Side-chain replacements in an antibody Fv against bacterial topoisomerase II

The target was a sequence from bacterial topoisomerase II: MLERIRFRLAIPAETYLRHYRGDAHAVSVIAEDGRRIQFPATVLRGFVSSEGVYGRFELVFNEQNKLVEILKISE

The starting Fv, numbered sequentially along each of its VH and VL chains, was: VH: EVQLVQSGAEVKKPGASVKVSCKASGYTFTDSVIHWVRQAPGQGLEWIGGIILITGTAKYRQKFQGRVTMTADTSTSTVYMELSSLRSEDTAVYYCARSERDGDIRQAKGFFDVWGQGTLVTVSS VL: DVQVTQSPSSLSASVGDRVTITCRSSQSLSGGLILNELSWYLHKPGKAPQLLIYETSNRASGVPDRFSGSGSGTDFTLTISSLQPEDFATYYCMQIYRGKITFGQGTKVEIK

Structure prediction before any mutation:
């Protein structure tokens, strides 16, 4: 069974380059429902712009608590 | 100094409601989640719910769903917990507690680092 | 439903004794997308609870180094290496499992 969780990001480009570029970094956020989530920063690569990483996102995850998919759902 | 200061003791009859306040100071109010925890006489600690202050969103333990409401007033840095349809088993000391949020990456900590002094609510006929 | 069971429910010990309190979760708290946590609190009658250990093993500010935490998966331990008179209290673990917060039932530590 798949579950979904939504959160917002507002990571300026300077902060992204300093803290989240590369394979060894993780992003930790509080979701809209209050749960704490953590995933590899590499998950964000497809969403990085010249301004950083912004918008509202949805993660899809499975019963084993593993990430299946990430979607940007709005700005 | 980071502090949570709660309203004073309350005595209520069964069926009434109680509203307990928790005023935060010494930090940026929206950088936290405020939780409510109670201890009935002779019992352990019981989590009731919490309010995410950046969004104003509250989440409650299922047991209290429908009887509890948590709200905040950002202008006074105060959180309120209202518990309705009171029963004798709701007699307890009620605490507010903070979990800090890292504002830069919106991370909330998973532990309660600052606690209010507690508010005794007594429900008796 | 995820539960956390604390043992023992109470104990008596002498000043200087090594004291061990355990919490067992019905579900593994090990990693994944949703972060899980275990922390320990001290509670004395008439006072607010006090954070002792966070994220399994980190001492909170001002907590003496005789307090230590350890564990992983389902099994977690609070250790007081040399019990002091001021350590007479009830100790609670708190878990967060997939956003759900649960306290253990508490362990009352009494000085002989």
């Amino acid at each position: 069974m798949l579950e979904r969780i939504r959160f917002r990001l507002a990571i300026p480009a300077e902060t992204y380059l300093r803290h989240y570029r590369g394979d060894a970094h993780a992003v930790s956020v509080i979701a809209e429902d209050g749960r704490r989530i953590q995933f590899p920063a590499t998950v964000l690569r497809g969403f990085v712009s010249s301004e950083g990483v912004y918008g509202r996102f949805e993660l899809v995850f499975n019963e084993q608590n593993k990430l299946v998919e990430i979607l940007k759902i709005s700005e | 100094e980071v502090q949570l200061v709660q309203s004073g003791a309350e005595v209520k009859k069964p069926g009434a409601s109680v509203k307990v306040s928790c005023k935060a100071s010494g930090y940026t109010f929206t950088d936290s989640v405020i939780h409510w925890v109670r201890q009935a006489p002779g019992q352990g600690l019981e989590w009731i719910g919490g309010i995410i202050l950046i969004t104003g969103t509250a989440k409650y333990r299922q047991k209290f769903q429908g009887r509890v409401t948590m709200t905040a007033d950002t202008s006074t840095s105060t959180v309120y917990m209202e518990l309705s349809s009171l029963r004798s088993e709701d007699t307890a000391v009620y605490y507010c507690a903070r979990s800090e949020r890292d504002g830069d990456i919106r991370q909330a900590k998973g532990f309660f680092d600052v606690w209010g002094q507690g508010t005794l609510v007594t429900v008796s006929s | 439903d995820v539960q956390v069971t604390q043992s023992p429910s109470s104990l008596s010990a002498s000043v200087g004794d090594r004291v061990t309190i355990t919490c067992r979760s019905s579900q593994s708290l090990s990693g994944g997308l949703i972060l899980n946590e275990l922390s320990w609190y001290l509670h004395k009658p008439g006072k607010a609870p006090q954070l002792l250990i966070y994220e399994t093993s980190n001492r909170a500010s001002g907590v003496p180094d005789r307090f230590s935490g350890s564990g992983s998966g389902t099994d977690f331990t609070l250790t007081i290496s040399s019990l002091q008179p001021e350590d007479f209290a009830t100790y609670y673990c708190m878990q967060i499992y997939r956003g759900k917060i649960t306290f253990g039932q508490g362990t009352k530590v009494e000085i002989k």

All structures here were modelled, and every effect on binding is a prediction drawn from them, not a measurement.

Under VL R98S, in CDR-L3, the interface was predicted to become stronger. Arginine had formed a salt bridge with target Glu3. Serine instead hydrogen-bonded to target Arg35, and the backbone of VL Leu33 gained a hydrogen bond to target Asn65. A neutral polar group may suit the neighbourhood of Arg35 better than another positive charge. This variant became the template, the design on which further replacements were made.

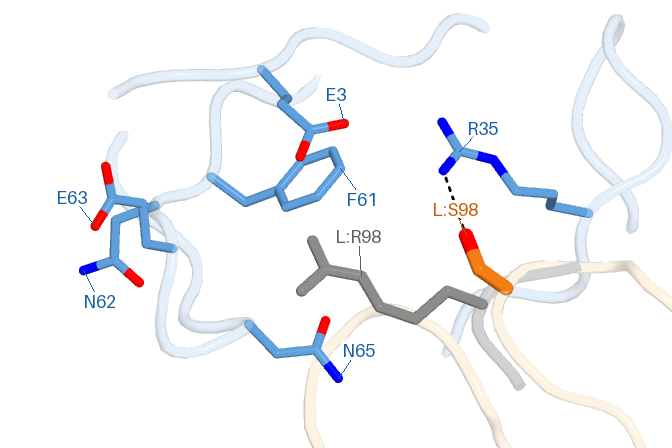
VL R98S, with the old side chain gray, the new one orange and target residues, including Glu3, Arg35 and Asn65, blue. Each close-up shows one of several predicted models, with close polar atoms joined by dashes; a bond that most other predictions lack is treated as absent in the text.

For predicted binding, VL I34D in CDR-L1 was severely detrimental. Isoleucine had rested against target Arg35, Phe61 and Asn65, with its backbone hydrogen-bonded to Asn65. The aspartate variant could not be placed reliably, perhaps because burying a carboxylate beside a phenyl ring is costly. The template kept isoleucine.

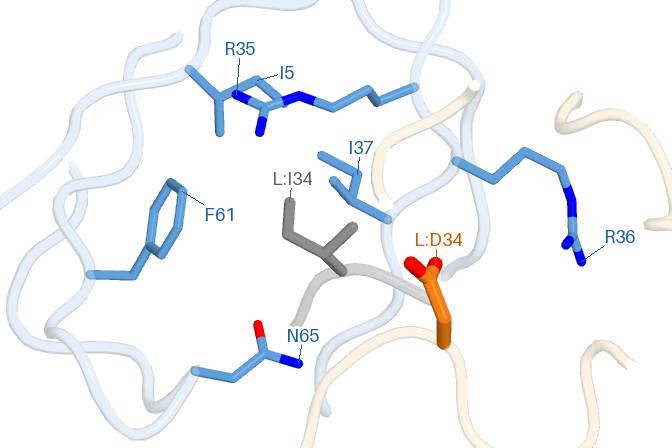
VL I34D laid onto the template's pose, with target Ile5, Arg35, Ile37, Phe61 and Asn65.

The binder was altered by VH V33M in CDR-H1, and its modelled grip loosened. Valine had only grazed target Ile30, whereas methionine packed against it. The added contact did not explain the decline, and valine stayed.

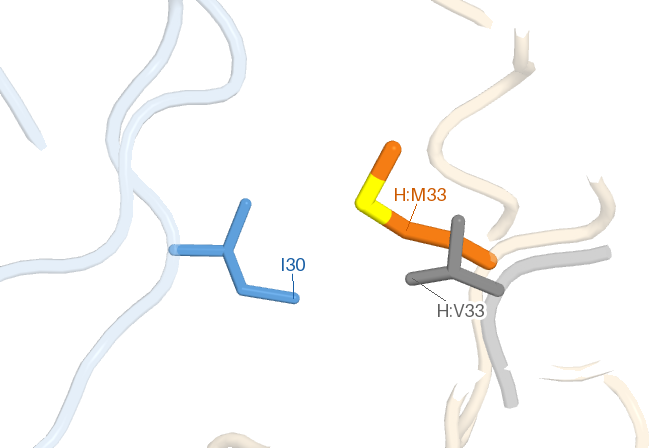
VH V33M beside target Ile30.

VL E37W, in CDR-L1, was a probable large impairment in the model. Glutamate had formed a salt bridge with target Arg36, and with tryptophan no dependable binding arrangement emerged. The bulky indole may have crowded the site, besides removing the charge pair. The replacement was dropped.

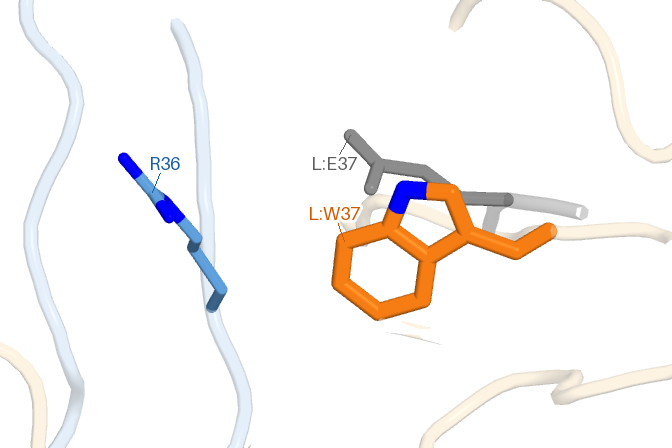
VL E37W beside target Arg36.

Under VL S30T, in CDR-L1, the computed interface became weaker. Serine had brushed target Asn65, while threonine made no lasting contact. Elsewhere, VH Arg106 settled against target His19 and Tyr20, and VH Gln107 left target Ser28. These mixed shifts offered no clear cause, and serine was retained.

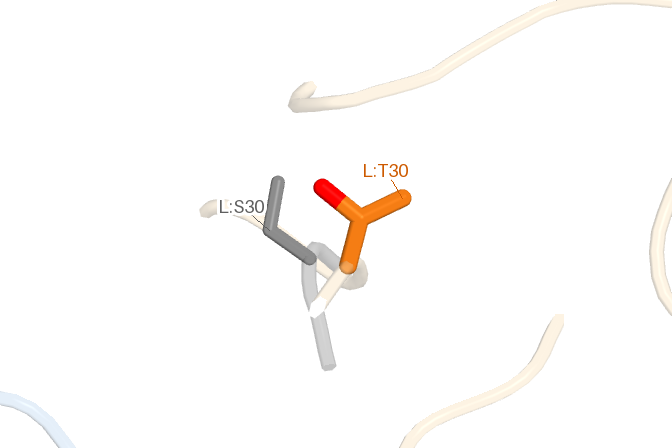
VL S30T, with no target residue close enough to be drawn.

VL L33F, also in CDR-L1, was predicted to be highly detrimental. Leucine had nestled among target Ile37, Phe39, Leu59 and Phe61, while its backbone hydrogen-bonded to target Gln38 and Asn65. Phenylalanine left the position of the Fv uncertain. This hydrophobic patch apparently selected for shape and could not accommodate a larger, rigid ring. The template kept leucine.

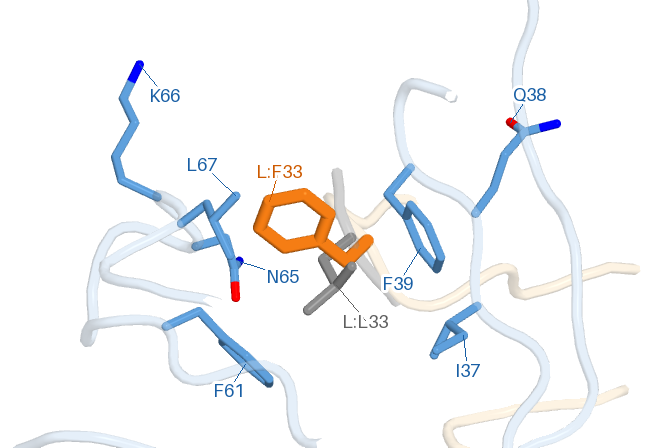
VL L33F with target Ile37, Gln38, Phe39, Phe61 and Asn65.

When the binder was altered by VH I52N in CDR-H2, its expected grip loosened greatly. Isoleucine had lain against target Ile30 in the template, and the variant gave no trustworthy complex. A polar amide was presumably a poor partner for that hydrocarbon surface, and it was not carried forward.

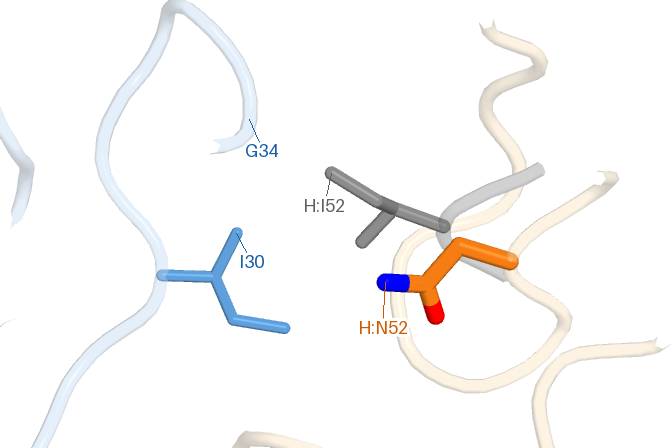
VH I52N with target Ile30 and Gly34.

VL I34W was modelled as a probable severe impairment. No well-defined arrangement succeeded the one in which isoleucine met target Arg35, Phe61 and Asn65. Since a small charged residue and a large aromatic one both fared badly, the site seemed to prefer a nonpolar side chain of moderate size. Isoleucine again remained.

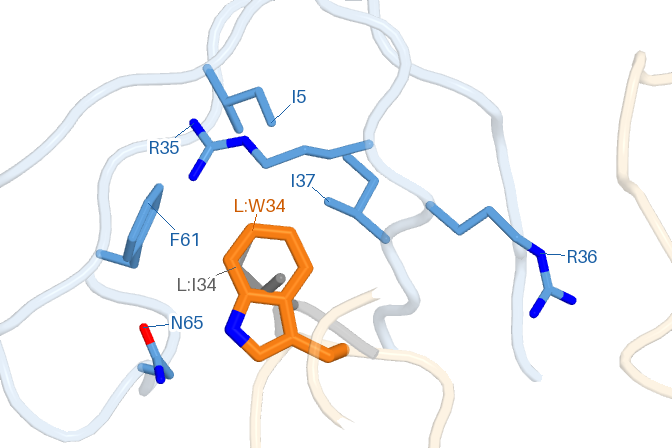
VL I34W with target Ile5, Arg35, Ile37, Phe61 and Asn65.

Under VL S98N, the predicted interface grew stronger. Asparagine hydrogen-bonded to target Arg35, as serine had, while VH Gln107 and VH Ala108 lost their packing against target Ser28 and Arg36, respectively. The longer amide may have met Arg35 with better geometry, although the contacts alone did not account for the gain. This variant became the template.

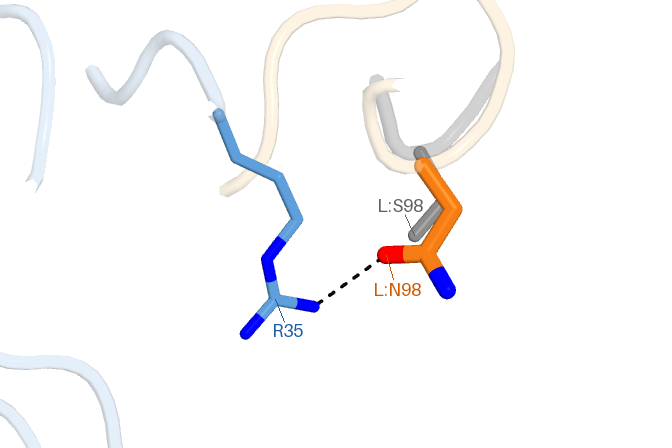
VL S98N beside target Arg35.

For computed binding, VH I105N in CDR-H3 was roughly neutral. Isoleucine had contacted target Ile11 and Val27, with backbone hydrogen bonds to target Tyr20 and Ser28. Asparagine lay against target Val29 instead, and VH Arg106 and Gln107 took over the backbone pairing with Ser28. The loop appeared to compensate by rearranging. The template was unchanged.

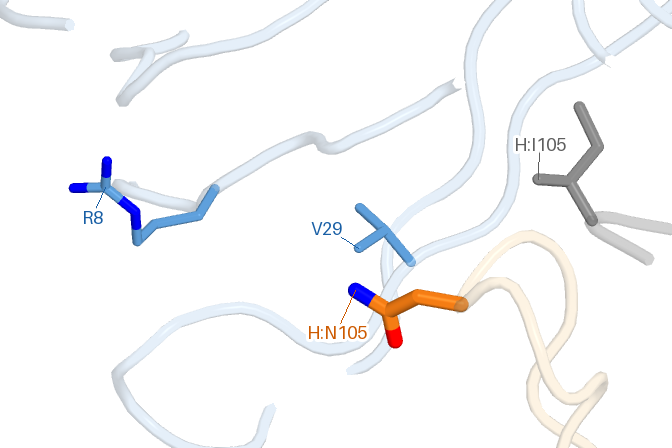
VH I105N, with the old binder laid onto the new pose, near target Arg8 and Val29.

The binder was altered by VL G99Q in CDR-L3, which sharply loosened its predicted grip. Glycine had made only glancing contact with target Arg35, yet the glutamine variant had no credible placement. The loop may have needed glycine's small size or its freedom of backbone angles. Glycine was kept.

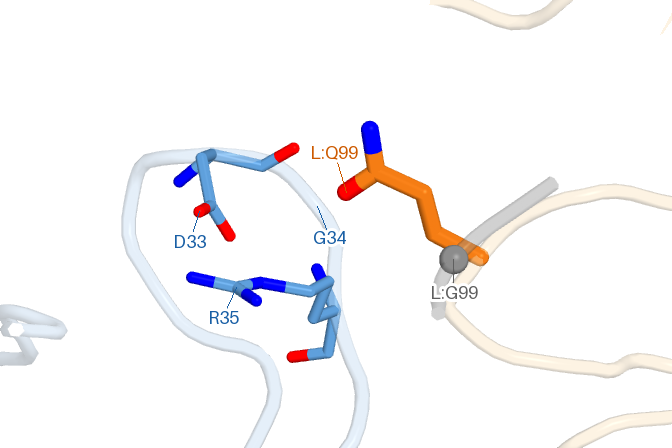
VL G99Q with target Asp33, Gly34 and Arg35.

VL L35H, in CDR-L1, was a probable impairment in the model. Leucine had paired its backbone with that of target Arg36 and packed along Arg36, Ile37 and Gln38. Histidine preserved most of this and hydrogen-bonded to target Gln38, as the backbone of VL Gly32 now did too, but it lost Ile37. The new polar bonds seemingly did not repay the lost hydrophobic contact, and leucine stayed.

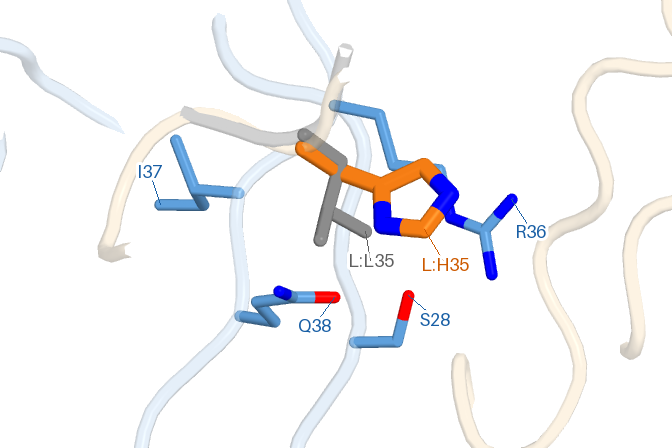
VL L35H with target Ser28, Arg36, Ile37 and Gln38.

Under VH T55Y, in CDR-H2, the interface was expected to become stronger. Threonine had made no persistent contact. Tyrosine reached target Arg8, Ile30, Ala31 and Glu32 and hydrogen-bonded to the backbone of Arg8 and Ile30, its ring supplying surface and its hydroxyl a polar anchor. VH Ile105 also met target His19, and VH Ala108 engaged target Ser28 and Arg36. These gains apparently outweighed the loss of VH Arg101's contact with target Ile30, and of VL Leu33's packing with target Phe39 and backbone pairing with Asn65. The variant became the template.

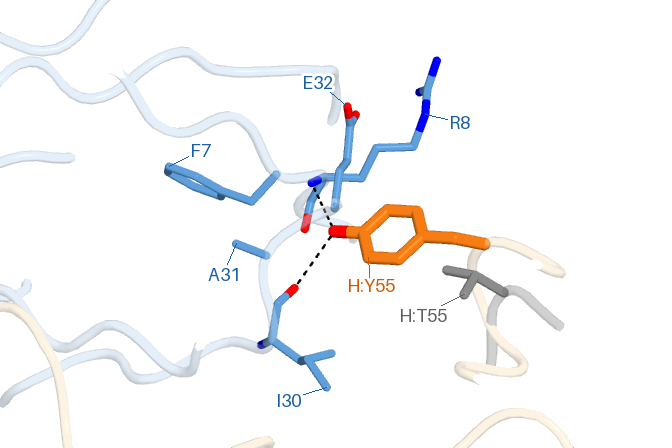
VH T55Y with target Phe7, Arg8, Ile30, Ala31 and Glu32.

Together, VH R101V and VH Q107S in CDR-H3 and VL E37S were beneficial for predicted binding. VH Val101 lightly touched target Ile30, where arginine no longer had a stable contact. VH Ser107 lay against target Ser28, replacing glutamine's hydrogen bond to the backbone of target Ala26. VL Ser37 only skimmed target Arg36, as glutamate had by then, so no salt bridge remained to be lost.

Nearby, VH Arg106 gained a hydrogen bond to the backbone of target Arg8, and VH Ile52 moved from target Ile30 to Gly34. VH Ile105 exchanged its hydrogen bond to target Tyr20 for packing, and VH Ala108 lost its backbone pairing with target Ser28. Smaller side chains may have let the loops settle, but no single replacement could be credited. All three entered the template.

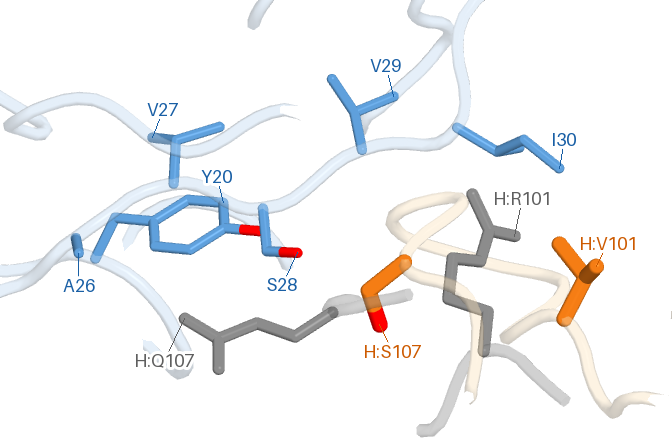
VH Q107S and VH R101V with target Tyr20, Ala26, Ser28 and Ile30.

The binder was altered by VL G32S in CDR-L1, and its modelled grip stayed much as it was. Both residues made only marginal contact with target Gln38, suggesting room for a small side chain. VH Ala108 lost its backbone hydrogen bond to target Arg36 at no evident cost. The template kept glycine.

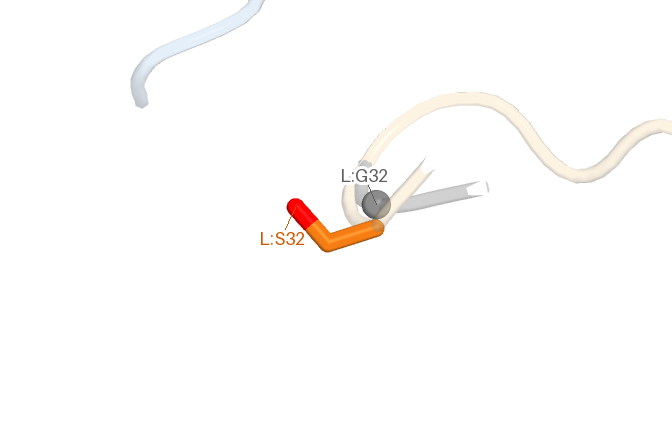
VL G32S, with no target residue near enough to be shown.

The combination of VH Y55R, VH V101L and VL L35F was computed to be a probable impairment. VH Arg55 hydrogen-bonded to the backbone of target Ile30 and Ala31, but retained only Ile30 from tyrosine's broad packing. VH Leu101, like valine, merely grazed that residue. VL Phe35 kept its backbone pairing with target Arg36 but lost target Ile37, as histidine had. VH Ser107 and VL Gly32 gained contacts, while VH Ile52, Ile105 and Arg106 lost some. Reduced packing was a plausible cause, though it could not be assigned to one replacement, and the template stood.

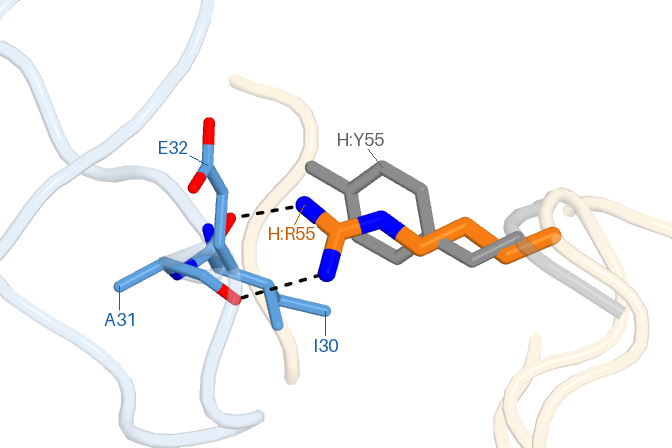
VH Y55R, with the old binder laid onto the new pose, near target Ile30, Ala31 and Glu32.

The best design therefore carried VH T55Y, R101V and Q107S with VL E37S and R98N. It was predicted to bind far better than the starting Fv, through a confidently modelled interface: VH: EVQLVQSGAEVKKPGASVKVSCKASGYTFTDSVIHWVRQAPGQGLEWIGGIILIYGTAKYRQKFQGRVTMTADTSTSTVYMELSSLRSEDTAVYYCARSEVDGDIRSAKGFFDVWGQGTLVTVSS VL: DVQVTQSPSSLSASVGDRVTITCRSSQSLSGGLILNSLSWYLHKPGKAPQLLIYETSNRASGVPDRFSGSGSGTDFTLTISSLQPEDFATYYCMQIYNGKITFGQGTKVEIK

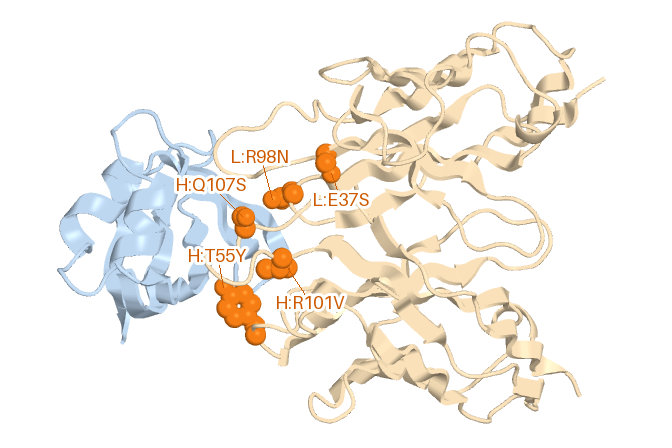
The whole final complex, with the target pale blue, the binder pale orange and side chains that differ from the start as orange spheres.

Overall, the predictions favored a CDR-L1 that paired its backbone with target Arg36 and Gln38 and presented medium-sized aliphatic side chains: VL Leu33 against target Phe39 and Phe61, and VL Leu35 against target Ile37. Isoleucine was preferred at VL 34, although it was not among the final model's main contacts. In CDR-L3 they favored a neutral hydrogen-bonding residue at VL 98 facing target Arg35, with asparagine the best tried, followed by glycine at VL 99.

In VH, they favored nonpolar Ile52 near target Ile30 and Gly34, and Tyr55 spanning target Arg8 and Ile30 to Glu32. CDR-H3 covered target Ile11, His19, Tyr20, Ser28 and Ile30 and tolerated more change, with compact residues at VH 101 and 107 favored as a group with VL Ser37. The predictions argued against aromatic rings at VL 33, 34, 35 and 37, a negative charge at VL 34, a polar amide at VH 52, and larger side chains at VH 33, VL 30 and VL 99.